Engineer: The site on SdhE, an FAD assembly factor from Caulobacter mirabilis, mixes greasy side chains with charged ones across helices and loops. How does a nanobody cover the former without stranding the latter?

The target is MDDVRLKKIRLRAWRRGFREADLLLGPFADFYCPKFTTGQLDLLEALMDEADQDIYEWFLGRTPTPPQFDNEIMALLKAFDPSTGAPRLGA

The starting nanobody is EVQLVESGGGLVQTGDSLRLSCAASGSISWFAESAWFRQAPGKQRELVARVFSENITDYADFAKVRFTISRDTAKQTVYLQMSSLRPEDTAVYYCAVVRDRTSYWGQGTQVTVSS

The predicted pose of the binder on its target:
Amino acid sequence: MDDVRLKKIRLRAWRRGFREADLLLGPFADFYCPKFTTGQLDLLEALMDEADQDIYEWFLGRTPTPPQFDNEIMALLKAFDPSTGAPRLGA
Amino acid sequence: EVQLVESGGGLVQTGDSLRLSCAASGSISWFAESAWFRQAPGKQRELVARVFSENITDYADFAKVRFTISRDTAKQTVYLQMSSLRPEDTAVYYCAVVRDRTSYWGQGTQVTVSS
């Protein structure tokens, strides 16, 4: 396991400077990154390159998720409950 | 709107196997989280197994050896393969899936394991 990569991803997820995104992506990365394959980490990093407001609007369903991000990572993100910091069925 | 139809429950004997199925209605391009729960009379509903992705699954301790969750995305169906069934496994089994930020639950299928 590449501990340096995981630490960088988790830091990027927690330190975005947009409160709603921090509170979504931070706990999401903490829960999933230890379990993700390298391919899943690639998809997460690509998503995190996008603007926080756009990511959050896609999460809320206020704007459609672009096709290039309409993938496994976005589906898992939408199923995550930021109020509990856990997947929606596991809360 | 997603509707779930569970099947495969019934009355079996100790040691038998059963496969539960949960078919999602409508055109769904993606499942994120799928799970099976169970509730025995007088007890709280408890997690049996869940799948987040093909490589990420989670099982209750009682299920780790004897039960397997899987799904067929082409058929939009979630399965629970149960083996070495015991009377303690008697319960109503519920399928649940998440789509977007909404969870959907089936009506349940009864599994009864006799001695």
């Amino acid at each position: 396991m590449d501990d340096v990569r995981l630490k960088k991803i988790r830091l990027r997820a927690w330190r975005r400077g947009f409160r709603e995104a921090d509170l979504l992506l931070g706990p999401f990365a903490d829960f999933y990154c230890p379990k993700f394959t390298t391919g899943q980490l690639d998809l997460l990093e690509a998503l995190m390159d996008e603007a926080d407001q756009d990511i959050y609007e896609w999460f809320l369903g206020r704007t459609p998720t672009p096709p290039q991000f309409d993938n496994e990572i976005m589906a898992l993100l939408k199923a995550f409950d930021p109020s509990t910091g856990a997947p929606r069925l596991g809360a | 709107e997603v509707q779930l139809v569970e099947s495969g429950g019934g009355l079996v004997q100790t040691g038998d196997s059963l496969r539960l199925s949960c078919a999602a209605s409508g055109s769904i391009s993606w499942f994120a989280e799928s799970a099976w729960f169970r509730q025995a009379p007088g007890k709280q509903r408890e997690l049996v197994a869940r799948v987040f992705s093909e490589n990420i699954t989670d099982y209750a301790d009682f299920a780790k050896v004897r039960f397997t969750i899987s799904r067929d995305t082409a058929k939009q169906t979630v399965y629970l393969q149960m083996s070495s069934l015991r009377p303690e496994d008697t319960a109503v089994y519920y399928c649940a899936v998440v789509r977007d930020r909404t969870s959907y639950w089936g009506q349940g299928t009864q599994v009864t394991v006799s001695s």

Analyst: We can take the edits in turn, numbering each chain sequentially, without an antibody scheme. However plausible, these structures and binding effects are predictions, not measurements.

Engineer: The first step is E33W/I56E. E33 in CDR1 rests on target L89, and I56 in CDR2 on target K35 and F36. Does this weaken or strengthen binding?

Analyst: It weakens predicted binding greatly, and no reliable pose emerges. Tryptophan may crowd the site, or glutamate may spoil a nonpolar contact.

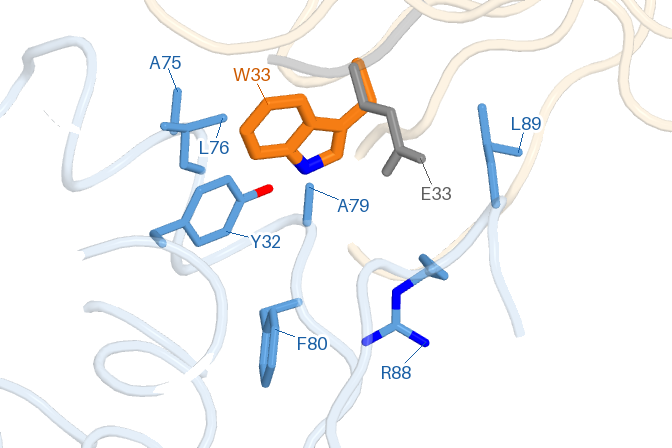
E33W overlaid on the earlier pose near target L76, A79 and L89, with the old side chain gray, the new orange and target residues blue. Here and below, any dashes link polar atoms that lie close in one sampled model; the description keeps to bonds found in a majority of the models.

Engineer: A35 in CDR1 grazes target L89, while N55 in CDR2 hydrogen-bonds to target Q40 and the K35 backbone. Would A35E/N55L be worth keeping?

Analyst: No, computed binding declines sharply, again without a trustworthy pose. Leucine's side chain cannot form those bonds, and glutamate puts charge near a greasy residue; either could be responsible.

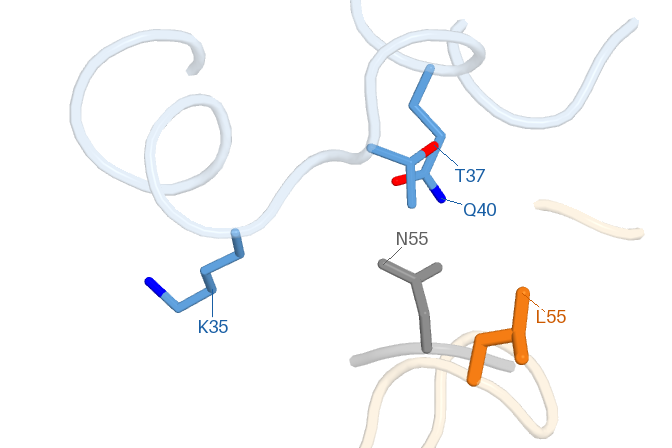
N55L overlaid on the earlier pose near target K35, T37 and Q40.

Engineer: Suppose A35V/R101E were present. R101 in CDR3 lies against target F59 and L60, bonding to their backbones and, through its own backbone, to R88. Is this a poorer binder?

Analyst: Yes, a far poorer one in the model, which settles on no pose. Glutamate lacks arginine's reach and hydrogen-bond donors, though valine may contribute too.

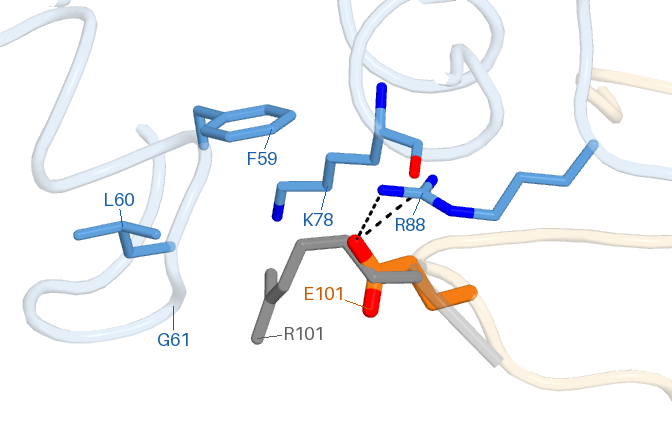
R101E with target F59, L60, K78 and R88.

Engineer: Does I56N alone, replacing the isoleucine against target K35 and F36, weaken the interaction?

Analyst: Yes, the predicted interaction weakens. N56 bonds to target Q40, but the old packing goes, as does binder N55's backbone bond. Nonpolar contact seems more valuable here.

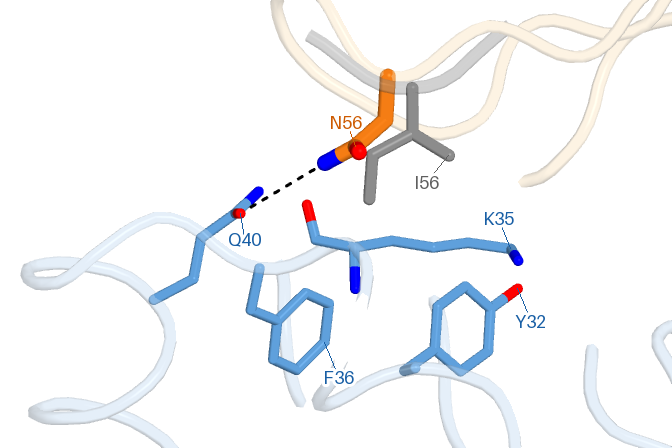
I56N with target Y32, K35, F36 and Q40.

Engineer: In CDR3, D100 forms a salt bridge with target K78, and T102 brushes target R88. Is binding diminished in D100N/T102L?

Analyst: No, it is predicted to be about the same, and the incumbent stays. Both new residues make only glancing contact, while binder R101 gains a backbone bond to target K78. The bridge looks dispensable.

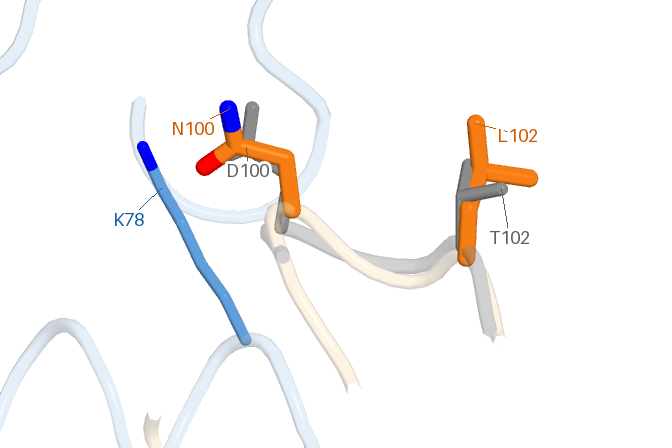
D100N/T102L with target K78.

Engineer: F52 in CDR2 sits against target F31, Y32 and P87, and I56 against target K35 and F36. Does F52I/I56Y weaken or strengthen binding?

Analyst: It weakens modelled binding. I52 trades target F31 for L76, and Y56 trades target F36 for Y32. Losing both phenylalanine contacts may matter, but the edits aren't separated.

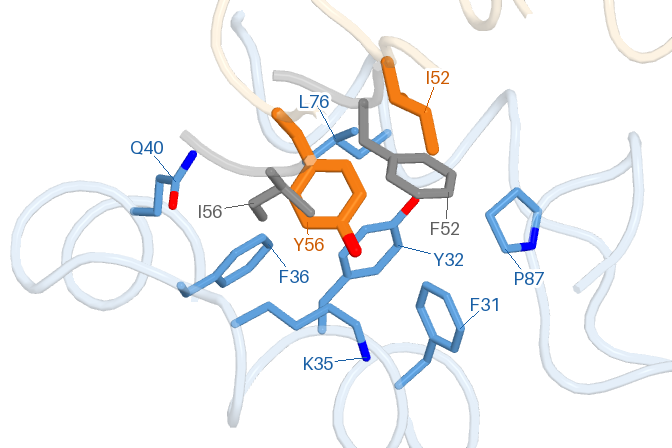
F52I/I56Y with target F31, Y32, K35, F36 and P87.

Engineer: S53 in CDR2 hydrogen-bonds to target Q40 and E72; V97 in CDR3 has no lasting contact. Would S53N/V97D be worth adopting?

Analyst: No, expected binding declines. N53 loses those bonds, binder N55 loses its backbone bond, and D97 only skims target L89. Asparagine may be too large, or aspartate may unsettle CDR3.

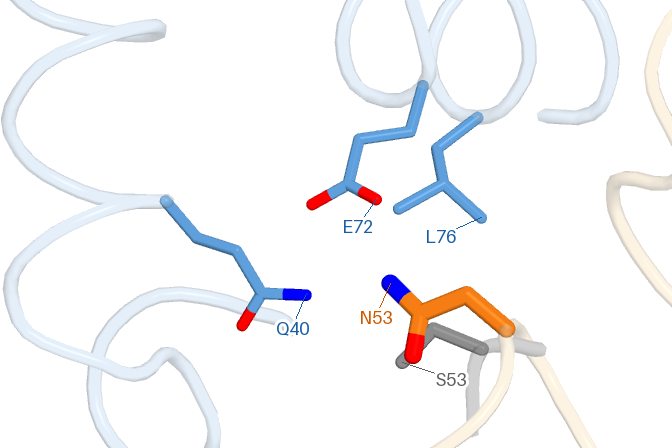
S53N with target Q40, E72 and L76.

Engineer: Suppose F52L replaces the ring against target F31, Y32 and P87. A poorer binder?

Analyst: No, a better one by prediction, and the new incumbent. Leucine keeps all three partners. Binder I56 gains target Y32 and framework F37 gains target L89, while CDR1 contacts shift. The smaller side chain probably lets its neighbours settle differently.

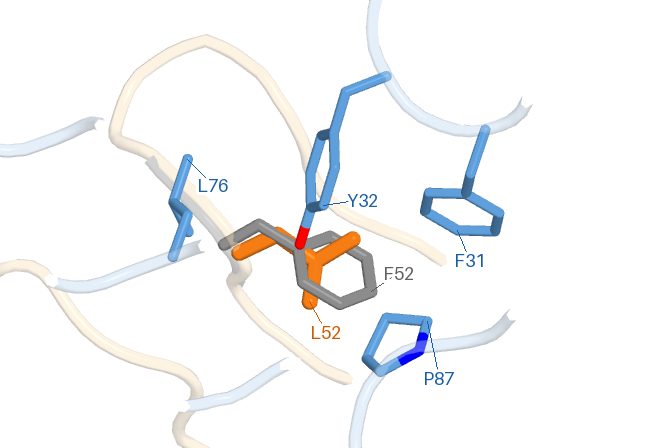
F52L with target F31, Y32, L76 and P87.

Engineer: T57 in CDR2 makes no steady contact, and S103 in CDR3 grazes target R88 and L89. Does T57I/S103D weaken the interaction?

Analyst: No, the computed interaction tightens, and both edits carry forward. D103 forms a salt bridge with target R88 and leans on L89, while I57 stays clear. Charge pairing is the likely reason, though it isn't isolated.

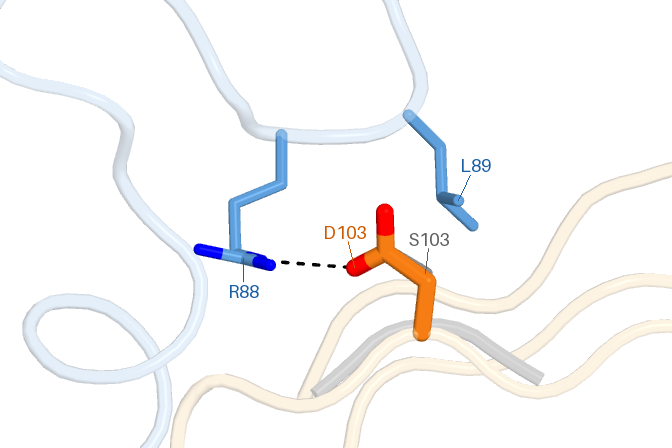
S103D with target R88 and L89.

Engineer: E33 now bonds to the backbone of target R88, L89 and G90 and rests on L89. S53 bonds to target Q40 and E72. Is binding diminished in E33P/S53A?

Analyst: No, it is predicted to be enhanced, so this becomes the incumbent. Those bonds go, but P33 meets target L76 and A79, and binder A35 closes on target L89. Polar groups are costly to strip of water, so nonpolar packing may pay better.

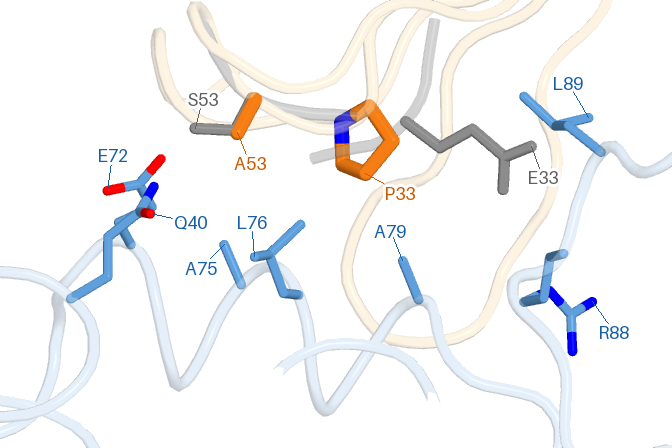
E33P/S53A with target Q40, E72, L76, A79 and L89.

Engineer: N55E/D100I replaces the residues bonded to target Q40 and the K35 backbone, and bridged to target K78. Weaker or stronger?

Analyst: Much weaker in the model. E55 merely brushes target T37, and I100 lies against target K78. Since the bridge seemed expendable earlier, I suspect position 55: glutamate cannot donate a hydrogen bond to a backbone carbonyl.

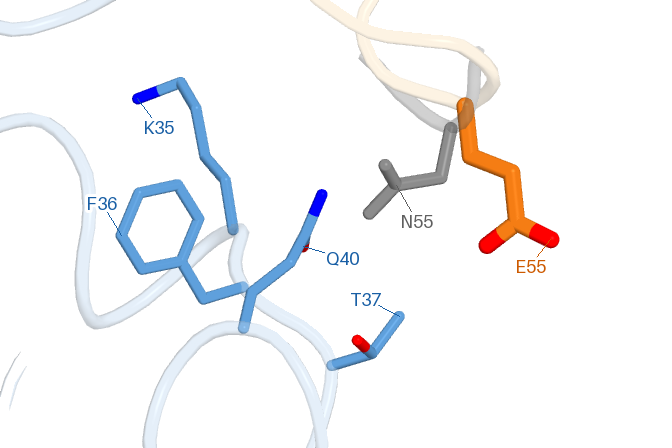
N55E with target K35, F36, T37 and Q40.

Engineer: S34 in CDR1 has no steady partner, and D100 still pairs with target K78. Would S34V/D100G be worth keeping?

Analyst: Yes, predicted binding improves, and both join the incumbent. The new residues hardly touch the target, so their contacts don't explain it. Framework F37 and L47 now reach target G90, perhaps because the binder seats differently.

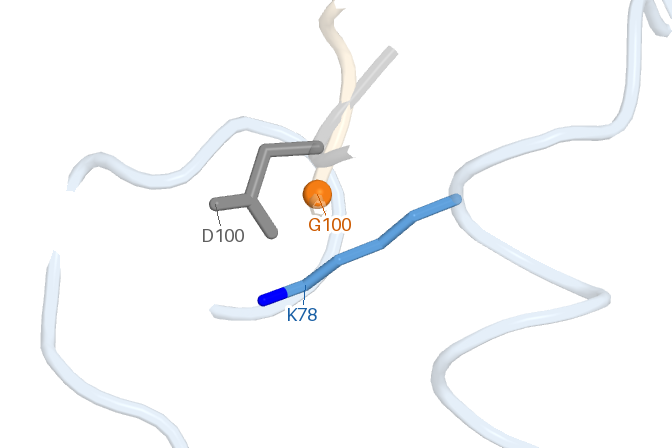
D100G with target K78.

Engineer: Suppose N55S is present alone. N55 holds its two bonds and now rests on target T37. Is the binder poorer?

Analyst: Yes, it is predicted to be poorer. Serine only skims target K35, T37 and Q40. Although polar, it seems too short to replace the amide.

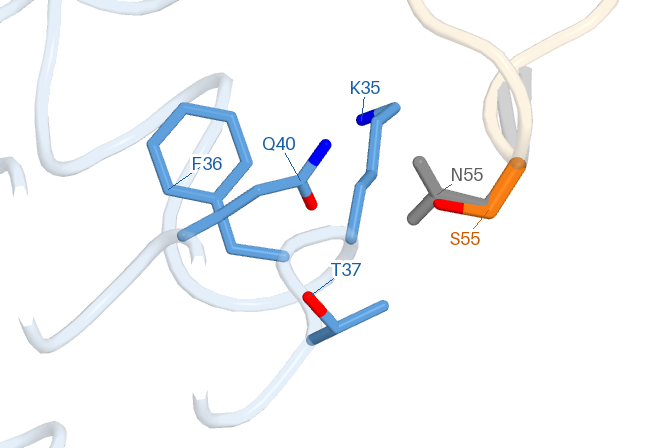
N55S with target K35, F36, T37 and Q40.

Engineer: L52 contacts target F31, Y32 and P87; V98 in CDR3 contacts target A79 and L89. Does L52F/V98I weaken the interaction?

Analyst: Yes, greatly, by the computation. F52 misses target F31. I98 adds target R88, but binder A96 loses target L89 and binder L47 loses target G90. Extra bulk may prop the surfaces apart, consistent with the earlier preference for leucine at 52.

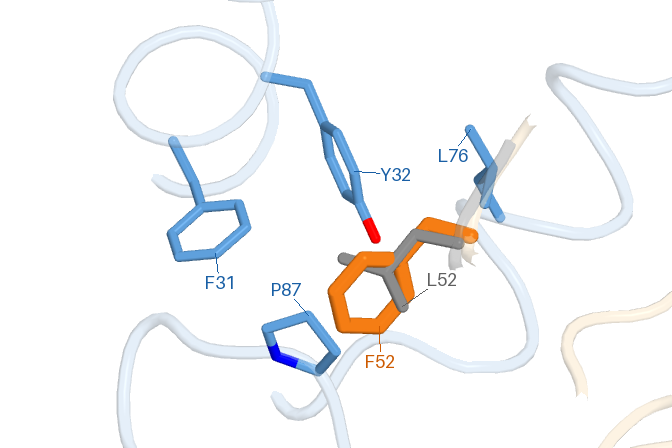
L52F with target F31, Y32, L76 and P87.

Engineer: The binder's own F31, in CDR1, covers target N71, E72 and A75, and N55 still engages target K35, T37 and Q40. Is binding diminished in F31L/N55S?

Analyst: Yes, modelled binding is greatly diminished. L31 misses target A75, and S55 again lacks the bonds. N55S alone costs less, suggesting the ring's broad face matters.

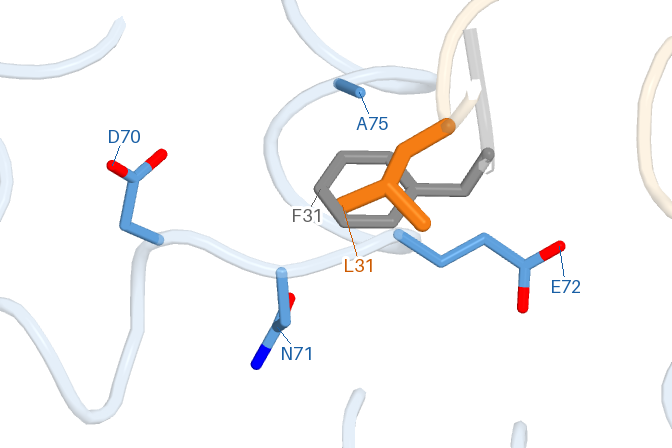
F31L with target D70, N71, E72 and A75.

Engineer: V98 sits on target A79 and L89, and G100 grazes target K78, A79 and R88. Does V98W/G100L weaken or strengthen binding?

Analyst: It weakens predicted binding greatly. W98 adds target K78 and R88, while L100 scarcely touches K78. Binder R50 and A96 lose target L89, and binder L47 loses target G90. Crowding may again displace the neighbours.

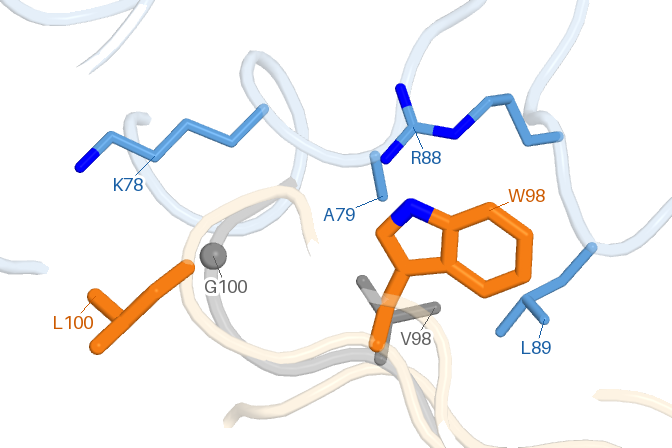
V98W/G100L with target K78, A79, R88 and L89.

Engineer: Which design is best overall?

Analyst: The one carrying E33P/S34V/F52L/S53A/T57I/D100G/S103D. It is predicted to bind far better than the start, with a confidently modelled interface.

Its sequence is EVQLVESGGGLVQTGDSLRLSCAASGSISWFAPVAWFRQAPGKQRELVARVLAENIIDYADFAKVRFTISRDTAKQTVYLQMSSLRPEDTAVYYCAVVRGRTDYWGQGTQVTVSS

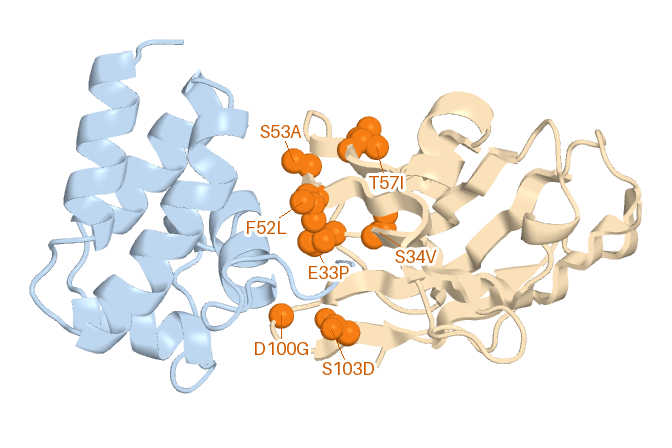
The whole final complex, target pale blue and binder pale orange, with side chains that differ from the start as orange spheres.

Engineer: So what does this target want?

Analyst: The predictions favor a snug nonpolar seat for target L89, built from binder A35, F37, A96 and V98, with R50 bonding to its backbone. They favor leucine at binder 52 against target F31, Y32 and P87, isoleucine at 56 beside target K35 and F36, and an aromatic ring at 31 over target N71, E72 and A75. Binder 55 needs asparagine's reach to target Q40 and the K35 backbone.

On evidence from paired edits, they also favor arginine at binder 101 against target F59 and L60, aspartate at 103 facing target R88, and small residues at 33, 53 and 100. The salt bridge to target K78 appears optional. They argue against losing the amide at binder 55, making 56 polar, or adding bulk at 52 and probably 98.